# A minibinder against an AbiEii/AbiGii family toxin

The target is a nucleotidyl transferase of the AbiEii/AbiGii toxin family from Sphingomonadales, possibly a single domain of it, and the binder has 92 residues. Every structure and binding effect here is computed, not measured.

Target: MTEVPTLAVARTFWEKVTILHALHHNGKLREGMSRHYYDVLMLDQAGITNEAMGRIDLLEQVVHNKSLMFADRSASYDTAVVGTLRLSPDGATWEKLERDYGAMSEMFMAAPPKFEALMKGLAAIEGTINGR

Starting binder: GRRYYFLAVFSFRDGGHTIWIFAFGSHPNLPSDAAELESEAKKYFKEKVNKDLEVSVAETEKGTKFLVIESKSPISEKKILEAAKKFLKKLQ

This is the structural model for those sequences.
């Protein structure tokens, strides 16, 4: 383990959030990526959003590393900061994401939230992390 | 009444490490002792997945426990998720 487990969880939250942000801006959805949307909602329901908001330095580290590794301006990493994070897909990606989510394997527990509920939950998290 | 999902989260970091995180919400048979949960998970995941896995437990200030599993080499998401489902069934 290269870091304390609690920090790993908060860092993972920010890594997932920045994936959603990039997908909002570039629409480059690949099969199975709907899982990241589900993961962010589940992390929030487990109380990790508050932990992660106490460690915005981890968000900055994640964004810095991704900017260096991918050099992809379509991901809008320069706006992946508190205040301008995007967790919802844009309209052009919505239907493809919904189809990917509907094809996802059964979860560990009872049926996952319906896609509309997932998107509503993510909009609420977006408001929280952006201060709105 | 609140429901939690068990969650597996993949991330890649410096050095190619992969981390999986499982949230164990209100599952009634989870060990209340974090050291016991960690010990049981280490035994299970090392045996069923990869003996070189690093396994630990994270706990929030509010007492929510997460199982954190790290590998220095790639492991398929399908394999780790199936192991996690079986681990939870074993607790029942």
């Amino acid at each position: 383990m290269t870091e304390v487990p609690t920090l790993a969880v908060a860092r993972t939250f920010w890594e997932k959030v920045t994936i959603l942000h990039a997908l909002h801006h570039n629409g480059k959805l690949r099969e199975g990526m709907s899982r990241h949307y589900y993961d962010v909602l589940m992390l929030d329901q487990a109380g990790i959003t508050n932990e992660a908001m106490g460690r915005i330095d981890l968000l900055e580290q994640v964004v810095h590393n991704k900017s260096l590794m991918f050099a992809d301006r379509s991901a809008s990493y320069d706006t992946a900061v508190v205040g301008t994070l995007r967790l919802s897909p844009d309209g052009a990606t919505w239907e493809k994401l919904e189809r990917d989510y509907g094809a996802m394997s059964e979860m560990f527990m009872a049926a996952p939230p319906k896609f509309e509920a997932l998107m509503k939950g993510l909009a609420a998290i977006e408001g929280t992390i952006n201060g709105r | 009444g609140r429901r939690y999902y068990f969650l597996a989260v993949f991330s890649f970091r410096d050095g190619g490490h992969t981390i999986w995180i499982f949230a164990f919400g209100s599952h009634p048979n989870l060990p209340s002792d974090a050291a016991e949960l960690e010990s049981e998970a280490k035994k299970y995941f090392k045996e069923k997945v990869n003996k070189d896995l690093e396994v630990s437990v994270a706990e929030t200030e509010k007492g929510t426990k997460f199982l954190v599993i790290e590998s220095k080499s790639p492991i398929s998401e399908k394999k780790i998720l199936e192991a996690a489902k079986k681990f939870l069934k074993k607790l029942q």

The starting design lays its strands against the target's helices. On its first strand, Phe6 rests on target Met109, Leu7 and Val9 cover target Asp39 and Leu43, and Ser11 hydrogen-bonds to target Glu15. Further across, its Ala58 and Val68 meet target Pro5, and its Phe66 lies against target Val9, Ala46 and Ile48.

Each mutant carries several binder swaps and is compared with the incumbent, the best design so far.

## 1. L7Q/V9L/G25N

Binder Leu7 touches target Asp39, Met42 and Leu43, and binder Val9 touches target Thr12, Lys16, Asp39 and Leu43. Binder Gly25 has no steady partner. The prediction is that these swaps weaken binding, so the starting design stays.

The pose shifts. Gln7 hydrogen-bonds to target Asp39 but leaves Met42 and Leu43, Leu9 loses target Lys16, and Asn25 only grazes target Met42. Lost packing may outweigh the new bond.

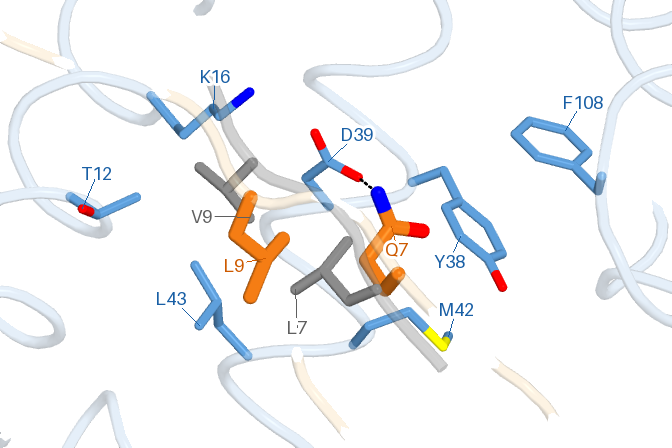
V9L and L7Q near target Thr12, Asp39 and Leu43, with old side chains gray, new ones orange and target residues blue. The close-ups each come from a single predicted structure, whose polar contacts are dashed; the text counts only contacts that most of the models share.

## 2. L7Q/F24L/S26P

Binder Leu7, on target Asp39, Met42 and Leu43, again becomes glutamine, while Phe24 and Ser26 have no lasting target contact. Given these swaps, the model expects improved binding, and the mutant becomes the incumbent.

Gln7 lies on target Met42, and Leu24 and Pro26 make no steady contact. Binder Arg13 gains hydrogen bonds to target Thr12 and the Ala8 backbone, plus a salt bridge to Glu15, so the benefit may be indirect.

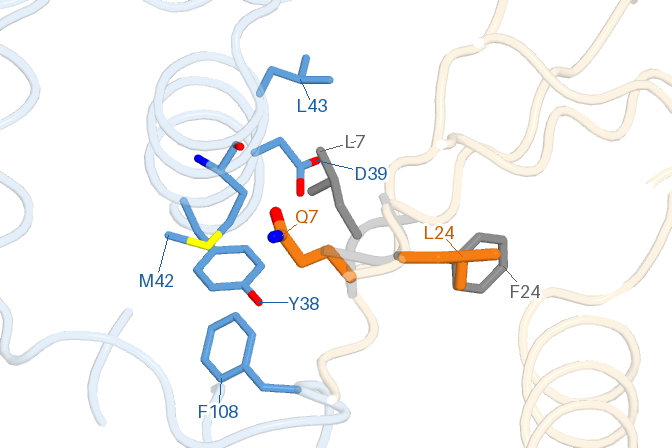
L7Q and F24L, with target Asp39, Met42 and Leu43.

## 3. R2P/E70L/E77D

Binder Arg2 has no steady partner, Glu70 grazes target Ala8, and Glu77 forms a salt bridge with target Arg35. Predicted affinity after the swaps: greatly reduced. The incumbent stands.

Asp77 keeps the bridge, and Pro2 and Leu70 hold no target residue. Elsewhere, the first strand loses contacts with target Leu43, Lys16 and Ala8, for reasons the swapped residues' contacts do not reveal.

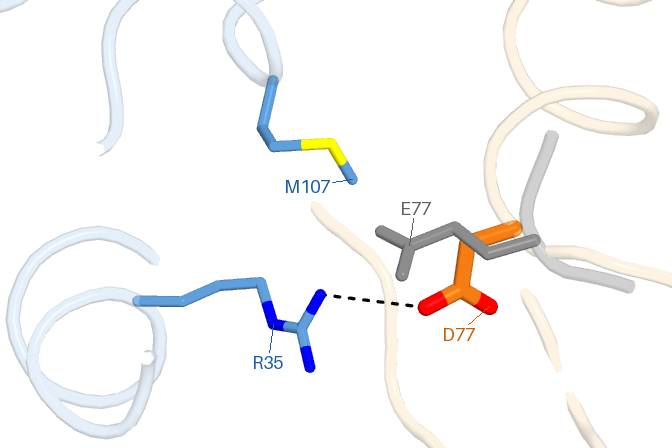
E77D with target Arg35 and Met107.

## 4. F6Y/E70W/E77I

Binder Phe6 rests on target Met109, Glu70 brushes target Ala8, and Glu77 pairs with target Arg35. The forecast is that this trio weakens binding sharply, and it is discarded.

No reliable complex emerges. Isoleucine cannot form a salt bridge, and the other swaps add a hydroxyl and a bulky ring, but without a pose the cause stays open.

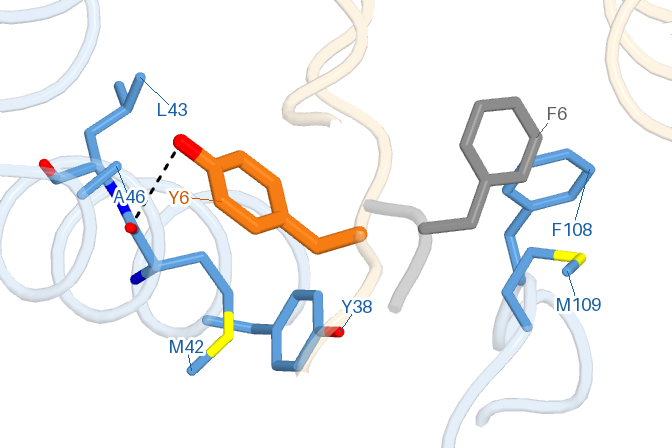
F6Y with target Tyr38, Met42 and Met109.

## 5. Q7N/E59K/F66L

Binder Gln7 sits on target Met42, Glu59 skims target Thr6, and Phe66 covers target Val9, Ala46 and Ile48. With these swaps, the model expects much diminished binding, so the incumbent remains.

In a shifted pose, Asn7 only grazes target Asp39 and Met107, Lys59 target Thr2, and Leu66 target Ala46 and Ile48. Leucine probably cannot fill the nonpolar patch as the flat ring does.

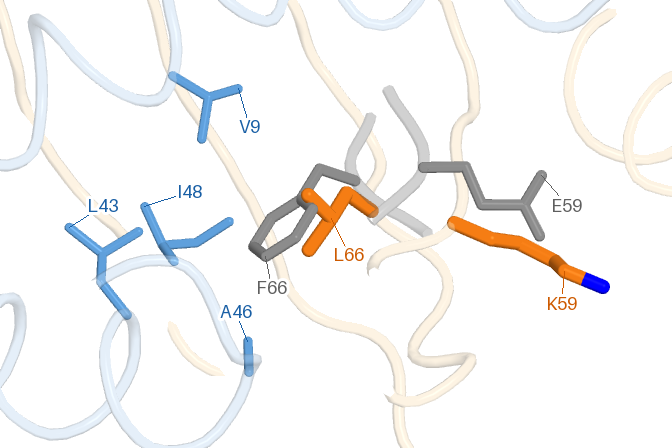
F66L and E59K, with target Val9, Ala46 and Ile48.

## 6. F22Y/E54D/V57A

Binder Phe22 touches target Met109, Val57 just reaches target Pro5, and Glu54 has no steady partner. Computed affinity after the swaps: far lower. None is kept.

The binder moves, and Tyr22 meets target Met42 and Ala46, hydrogen-bonding to the Met42 backbone. Asp54 and Ala57 behave like their predecessors. Binder Ser11 and Arg13 lose their hydrogen bonds to the target, perhaps the price of the new position.

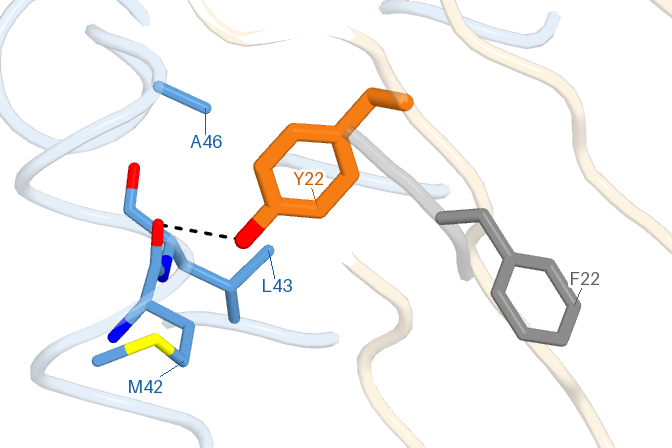
F22Y with target Met42, Leu43 and Ala46, the old binder laid onto the new pose.

## 7. Q7D/V9E/F10L

Binder Gln7 contacts target Met42, Val9 contacts target Asp39 and Leu43, and the Phe10 backbone hydrogen-bonds to target Lys16. The prediction is that the swaps weaken binding severely, leaving the incumbent in place.

The pose changes: Asp7 barely reaches target Arg35 and Asp39, Glu9 loses steady contact, and Leu10 moves onto target Arg11 and Glu15. Repulsion between the new carboxylates and target Asp39 is a plausible cause.

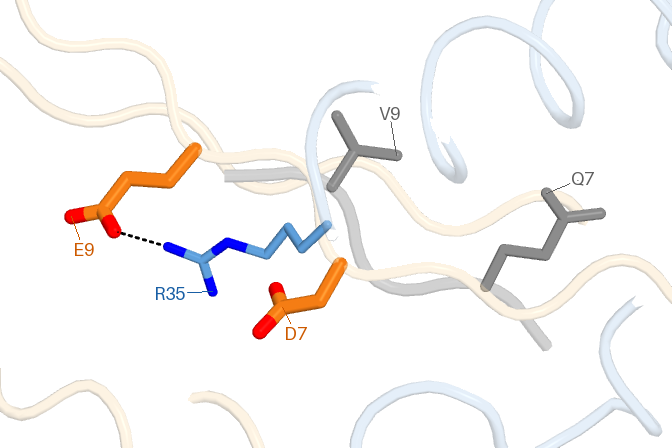
Q7D and V9E with target Arg35, the old binder laid onto the new pose.

## 8. A23M/G25N/A58L

Binder Ala23 grazes target Ala46, Gly25 has no steady contact, and Ala58 rests on target Pro5. Given these swaps, the model expects greatly improved binding, and this mutant takes over.

Met23 reaches target Met42 and Leu43, Leu58 spans target Met1, Pro5 and Val9, and Asn25 stays free. As the pose shifts, binder Arg3 replaces Phe6 on target Met109. The longer nonpolar side chains likely bury surface that alanine cannot reach, though their shares cannot be separated.

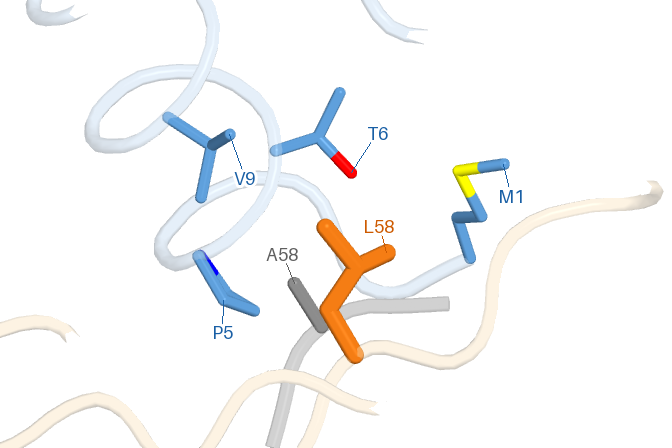
A58L with target Met1, Pro5 and Val9.

## 9. R2Q/F12V/L58E

Binder Arg2 is unengaged, Phe12 lies on target Ala8 and Arg11, and Leu58 covers target Met1, Pro5 and Val9. Modelled affinity after the swaps: sharply reduced. The incumbent holds.

The binder resettles, with Gln2 still free and Val12 on target Thr12 and Glu15. Glu58 hydrogen-bonds to the target backbone from Leu7 to Val9. Those bonds may not repay the cost of stripping water from a charge on a nonpolar patch.

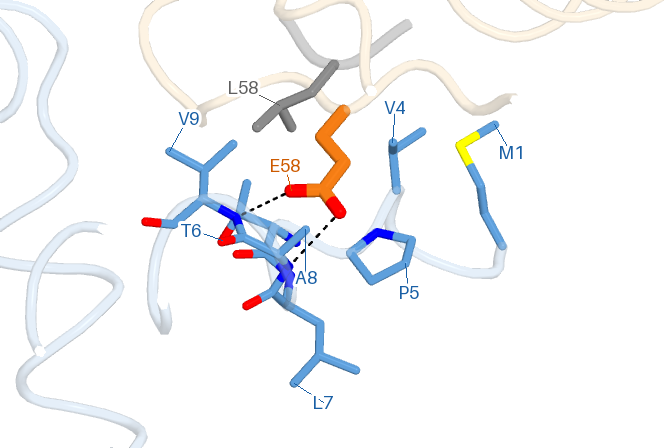
L58E with target Pro5, Leu7, Ala8 and Val9.

## 10. Q7W/F10S/I19V

Binder Gln7 touches target Met42 and bonds through its backbone to Tyr38. Binder Phe10 now covers target Thr12, Lys16, Asp39 and Leu43, and Ile19 skims target Ala8. The forecast is that the swaps weaken binding greatly, so they are dropped.

Trp7 moves to target Met109, which binder Arg3 vacates. Ser10 retains only target Thr12, and Val19 changes little. In this pose, serine is probably too small to replace the ring.

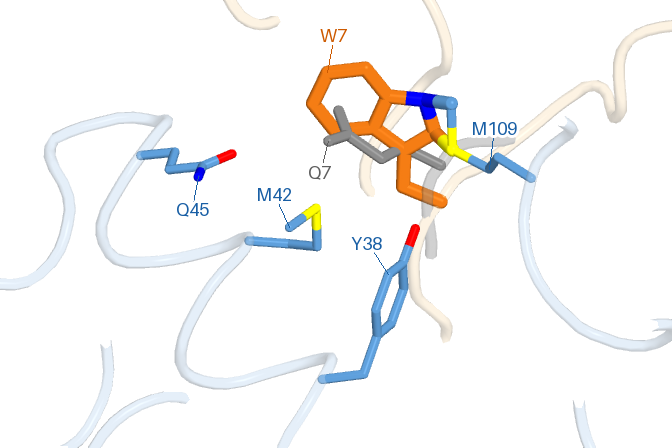
Q7W with target Tyr38, Met42 and Met109.

## 11. R3G/S56P/L58N

Binder Arg3, though close to the like-charged target Arg35, lies along target Met107 to Met109 and bonds to the Phe108 backbone. Binder Ser56 and Leu58 share target Pro5, with Leu58 also on Met1 and Val9. Here the model expects far poorer binding, and the incumbent stays.

Gly3 barely meets target Met109, while Pro56 keeps target Pro5. Asn58 bonds to target Thr6 but gives up Met1 and Val9. Thinner packing at both sites is the likely cause.

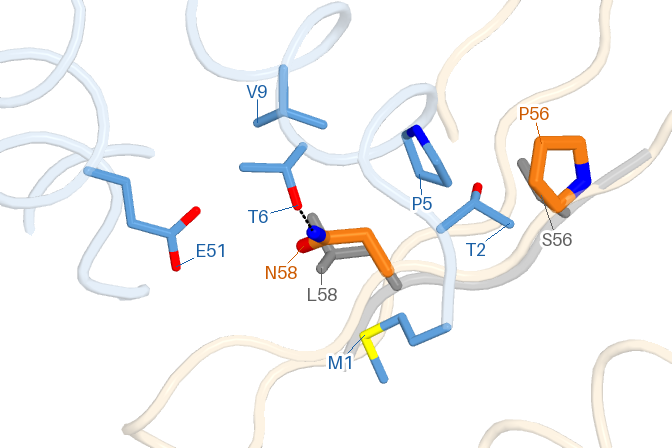
L58N and S56P, with target Met1, Pro5, Thr6 and Val9.

## 12. F10Y/L58P/F66W

Binder Phe10 covers target Thr12, Lys16, Asp39 and Leu43, and Leu58 covers target Met1, Pro5 and Val9. Binder Phe66 spans target Val9, Leu43, Ala46 and Ile48. Predicted affinity after the swaps: much reduced. The mutant is set aside.

The model finds no dependable pose. Proline may disrupt its strand by removing a backbone hydrogen-bond donor, and the larger aromatics may crowd their sites.

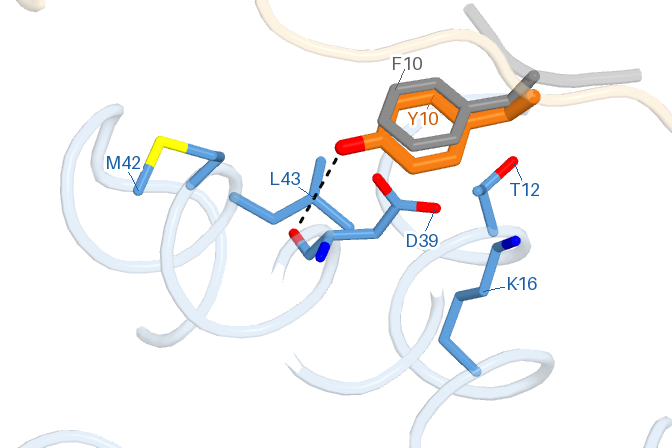
F10Y with target Thr12, Lys16, Asp39 and Leu43.

## 13. A8P/V9L/P28I

Binder Ala8 grazes target Asp39, while Val9 and Pro28 currently lack steady partners. The prediction is that the swaps strengthen binding, making this the new incumbent.

In a shifted pose, the Pro8 backbone bonds to target Arg35. Leu9 covers target Thr12, Asp39 and Leu43 and bonds through its backbone to Lys16. Ile28 stays free, and binder Tyr4 gains target Tyr38 and Asp39. V9L also appears in the first mutant, so its value probably depends on its neighbours.

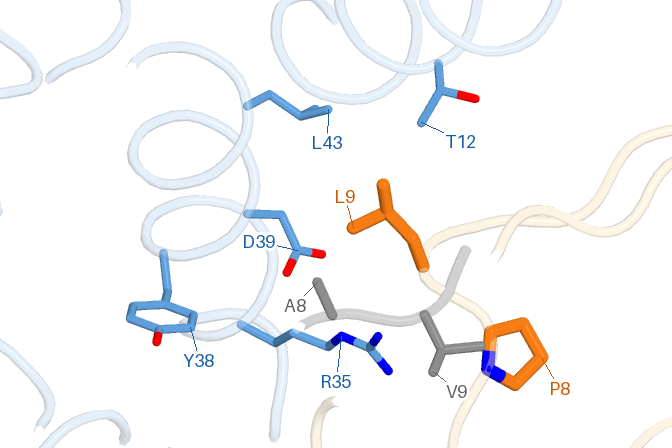
V9L and A8P, with target Thr12, Arg35, Asp39 and Leu43.

## 14. Q7E/D14V/E70D

Binder Gln7 now rests on target Phe108, Asp14 forms a salt bridge with target Arg11, and Glu70 brushes target Val4. Given these swaps, the model expects essentially unaltered binding, and the incumbent is retained.

Glu7 keeps target Phe108, Val14 only skims target Arg11, and Asp70 loses touch. The salt bridge seems dispensable, unless another change offsets its loss.

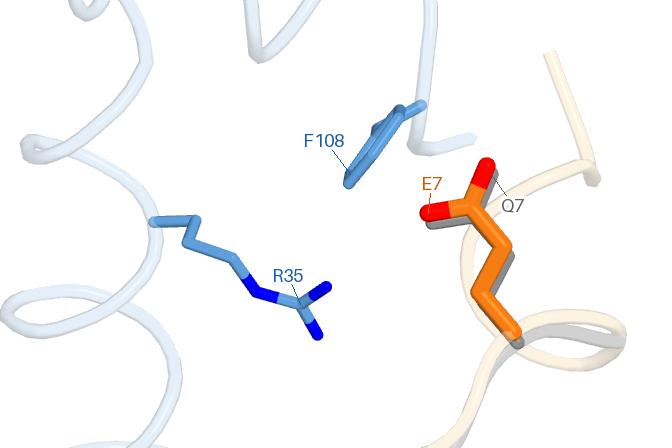
Q7E with target Arg35 and Phe108.

## 15. L58V/K62R/V68L

Binder Leu58 touches target Pro5 and Val9, Lys62 touches target Ala46, and Val68 touches target Pro5. Computed affinity after the swaps: reduced. The incumbent continues.

Val58 trades target Val9 for Thr6, Leu68 moves onto target Val9, and Arg62 bonds to the backbone of target Asp44 and Gln45. The pose shifts, and binder Gly1 and Tyr4 lose hydrogen bonds to the target. Even conservative swaps can apparently unsettle distant contacts.

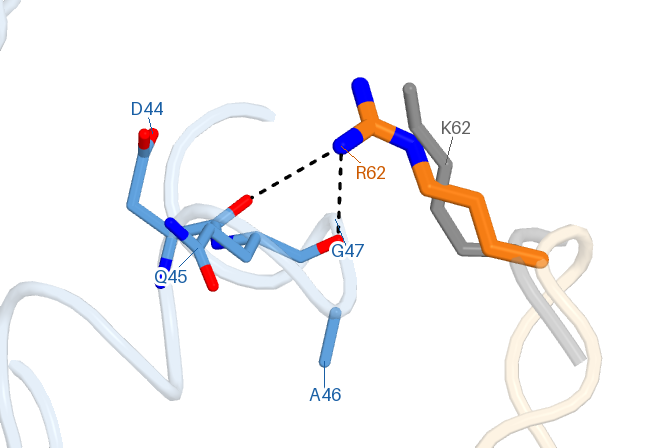
K62R with target Asp44, Gln45, Ala46 and Gly47.

## 16. Y4P/I21V/N50D

Binder Tyr4 touches target Tyr38, Asp39 and Phe108, hydrogen-bonding to Asp39 and the Phe108 backbone. Binder Ile21 meets target Ala8, and Asn50 has no steady partner. The forecast is that the swaps strengthen binding, and they are carried forward.

Pro4 settles on target Met107 and Phe108, Val21 keeps target Ala8, and Asp50 remains free. Binder Arg3 regains target Met109 and bonds to the backbone of Ser105 and Phe108. Proline may stiffen the binder's loop in a shape that presents this arginine.

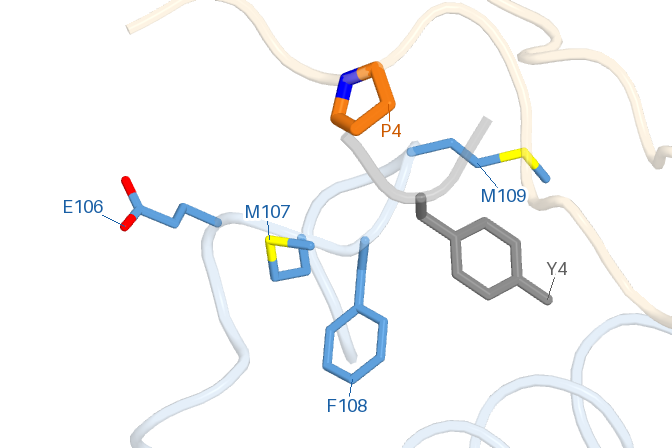
Y4P with target Met107, Phe108 and Met109, the old binder laid onto the new pose.

## 17. P4S/S56I/T60M

Binder Pro4 lies on target Met107 and Phe108, Ser56 meets target Pro5, and Thr60 hydrogen-bonds to the target Ala46 backbone. With these swaps, the model expects diminished binding, so the incumbent stays.

Ser4 only brushes the target loop, and binder Arg3 loses its bond to target Phe108, consistent with a floppier backbone. Ile56 keeps target Pro5, while Met60 exchanges the hydrogen bond for contact with target Ile48.

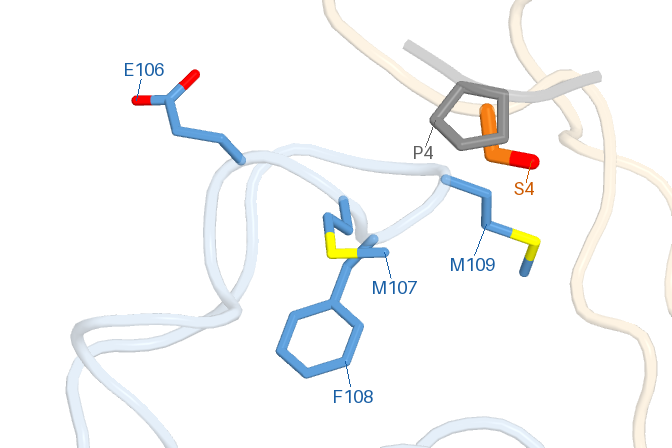
P4S with target Met107, Phe108 and Met109.

## 18. F10N/D14E/L53A

Binder Phe10 now lies on target Thr12 and Glu15, Asp14 grazes target Arg11, and Leu53 has no steady contact. Predicted affinity after the swaps: about unchanged. The incumbent is kept.

Asn10 hydrogen-bonds to target Thr12 and Glu15, while Glu14 and Ala53 make no lasting contact. With position 10 now facing polar residues, hydrogen bonds can apparently substitute for the ring.

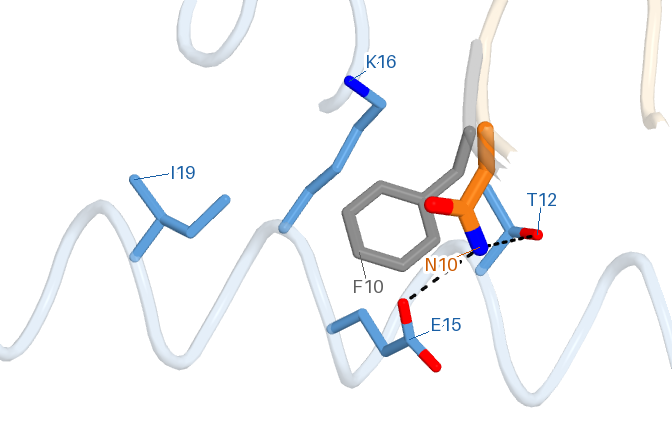
F10N with target Thr12, Glu15 and Lys16.

## The resulting design

The best design is mutant 16, which also inherits the swaps of mutants 2, 8 and 13. It is predicted to bind far better than the start, with a confidently modelled interface.

Final binder: GRRPYFQPLFSFRDGGHTIWVFMLNPHINLPSDAAELESEAKKYFKEKVDKDLEVSVLETEKGTKFLVIESKSPISEKKILEAAKKFLKKLQ

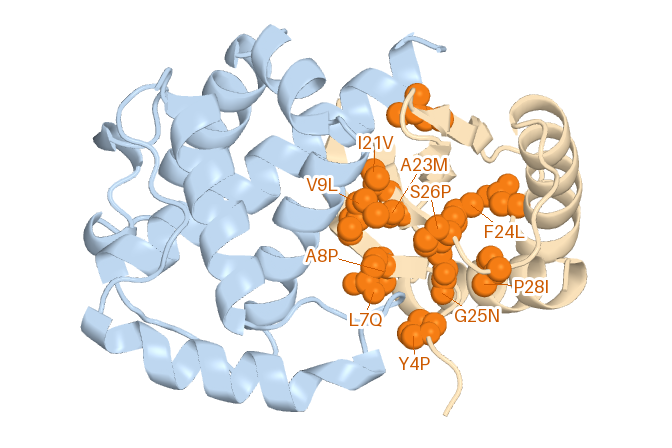
The final complex, with the target pale blue, the binder pale orange and side chains that differ from the start as orange spheres.

## What this target wants

The predictions favor nonpolar side chains fitted to the target's helices. Binder Leu58 covers target Met1, Pro5 and Val9, and Phe66 covers target Val9, Leu43, Ala46 and Ile48. Binder Met23 fills in over target Met42 and Leu43, and Leu9 over target Thr12, Asp39 and Leu43.

At the target loop around Phe108 and Met109, they favor a long hydrogen-bond donor, binder Arg3, beside a rigid Pro4. Binder Gln7 also touches that loop and bonds to target Asp39, while Thr60 offers a hydroxyl to the target Ala46 backbone. In the later poses, binder positions 10 and 14 appear more tolerant.

The predictions disfavor mutants with charged, polar, shorter or backbone-breaking residues at binder position 58, leucine or tryptophan at 66, glycine at 3, serine at 4, or paired acids at 7 and 9 near target Asp39. Because swaps always come in groups, these preferences are inferences, and a new hydrogen bond counts only alongside whatever packing it displaces.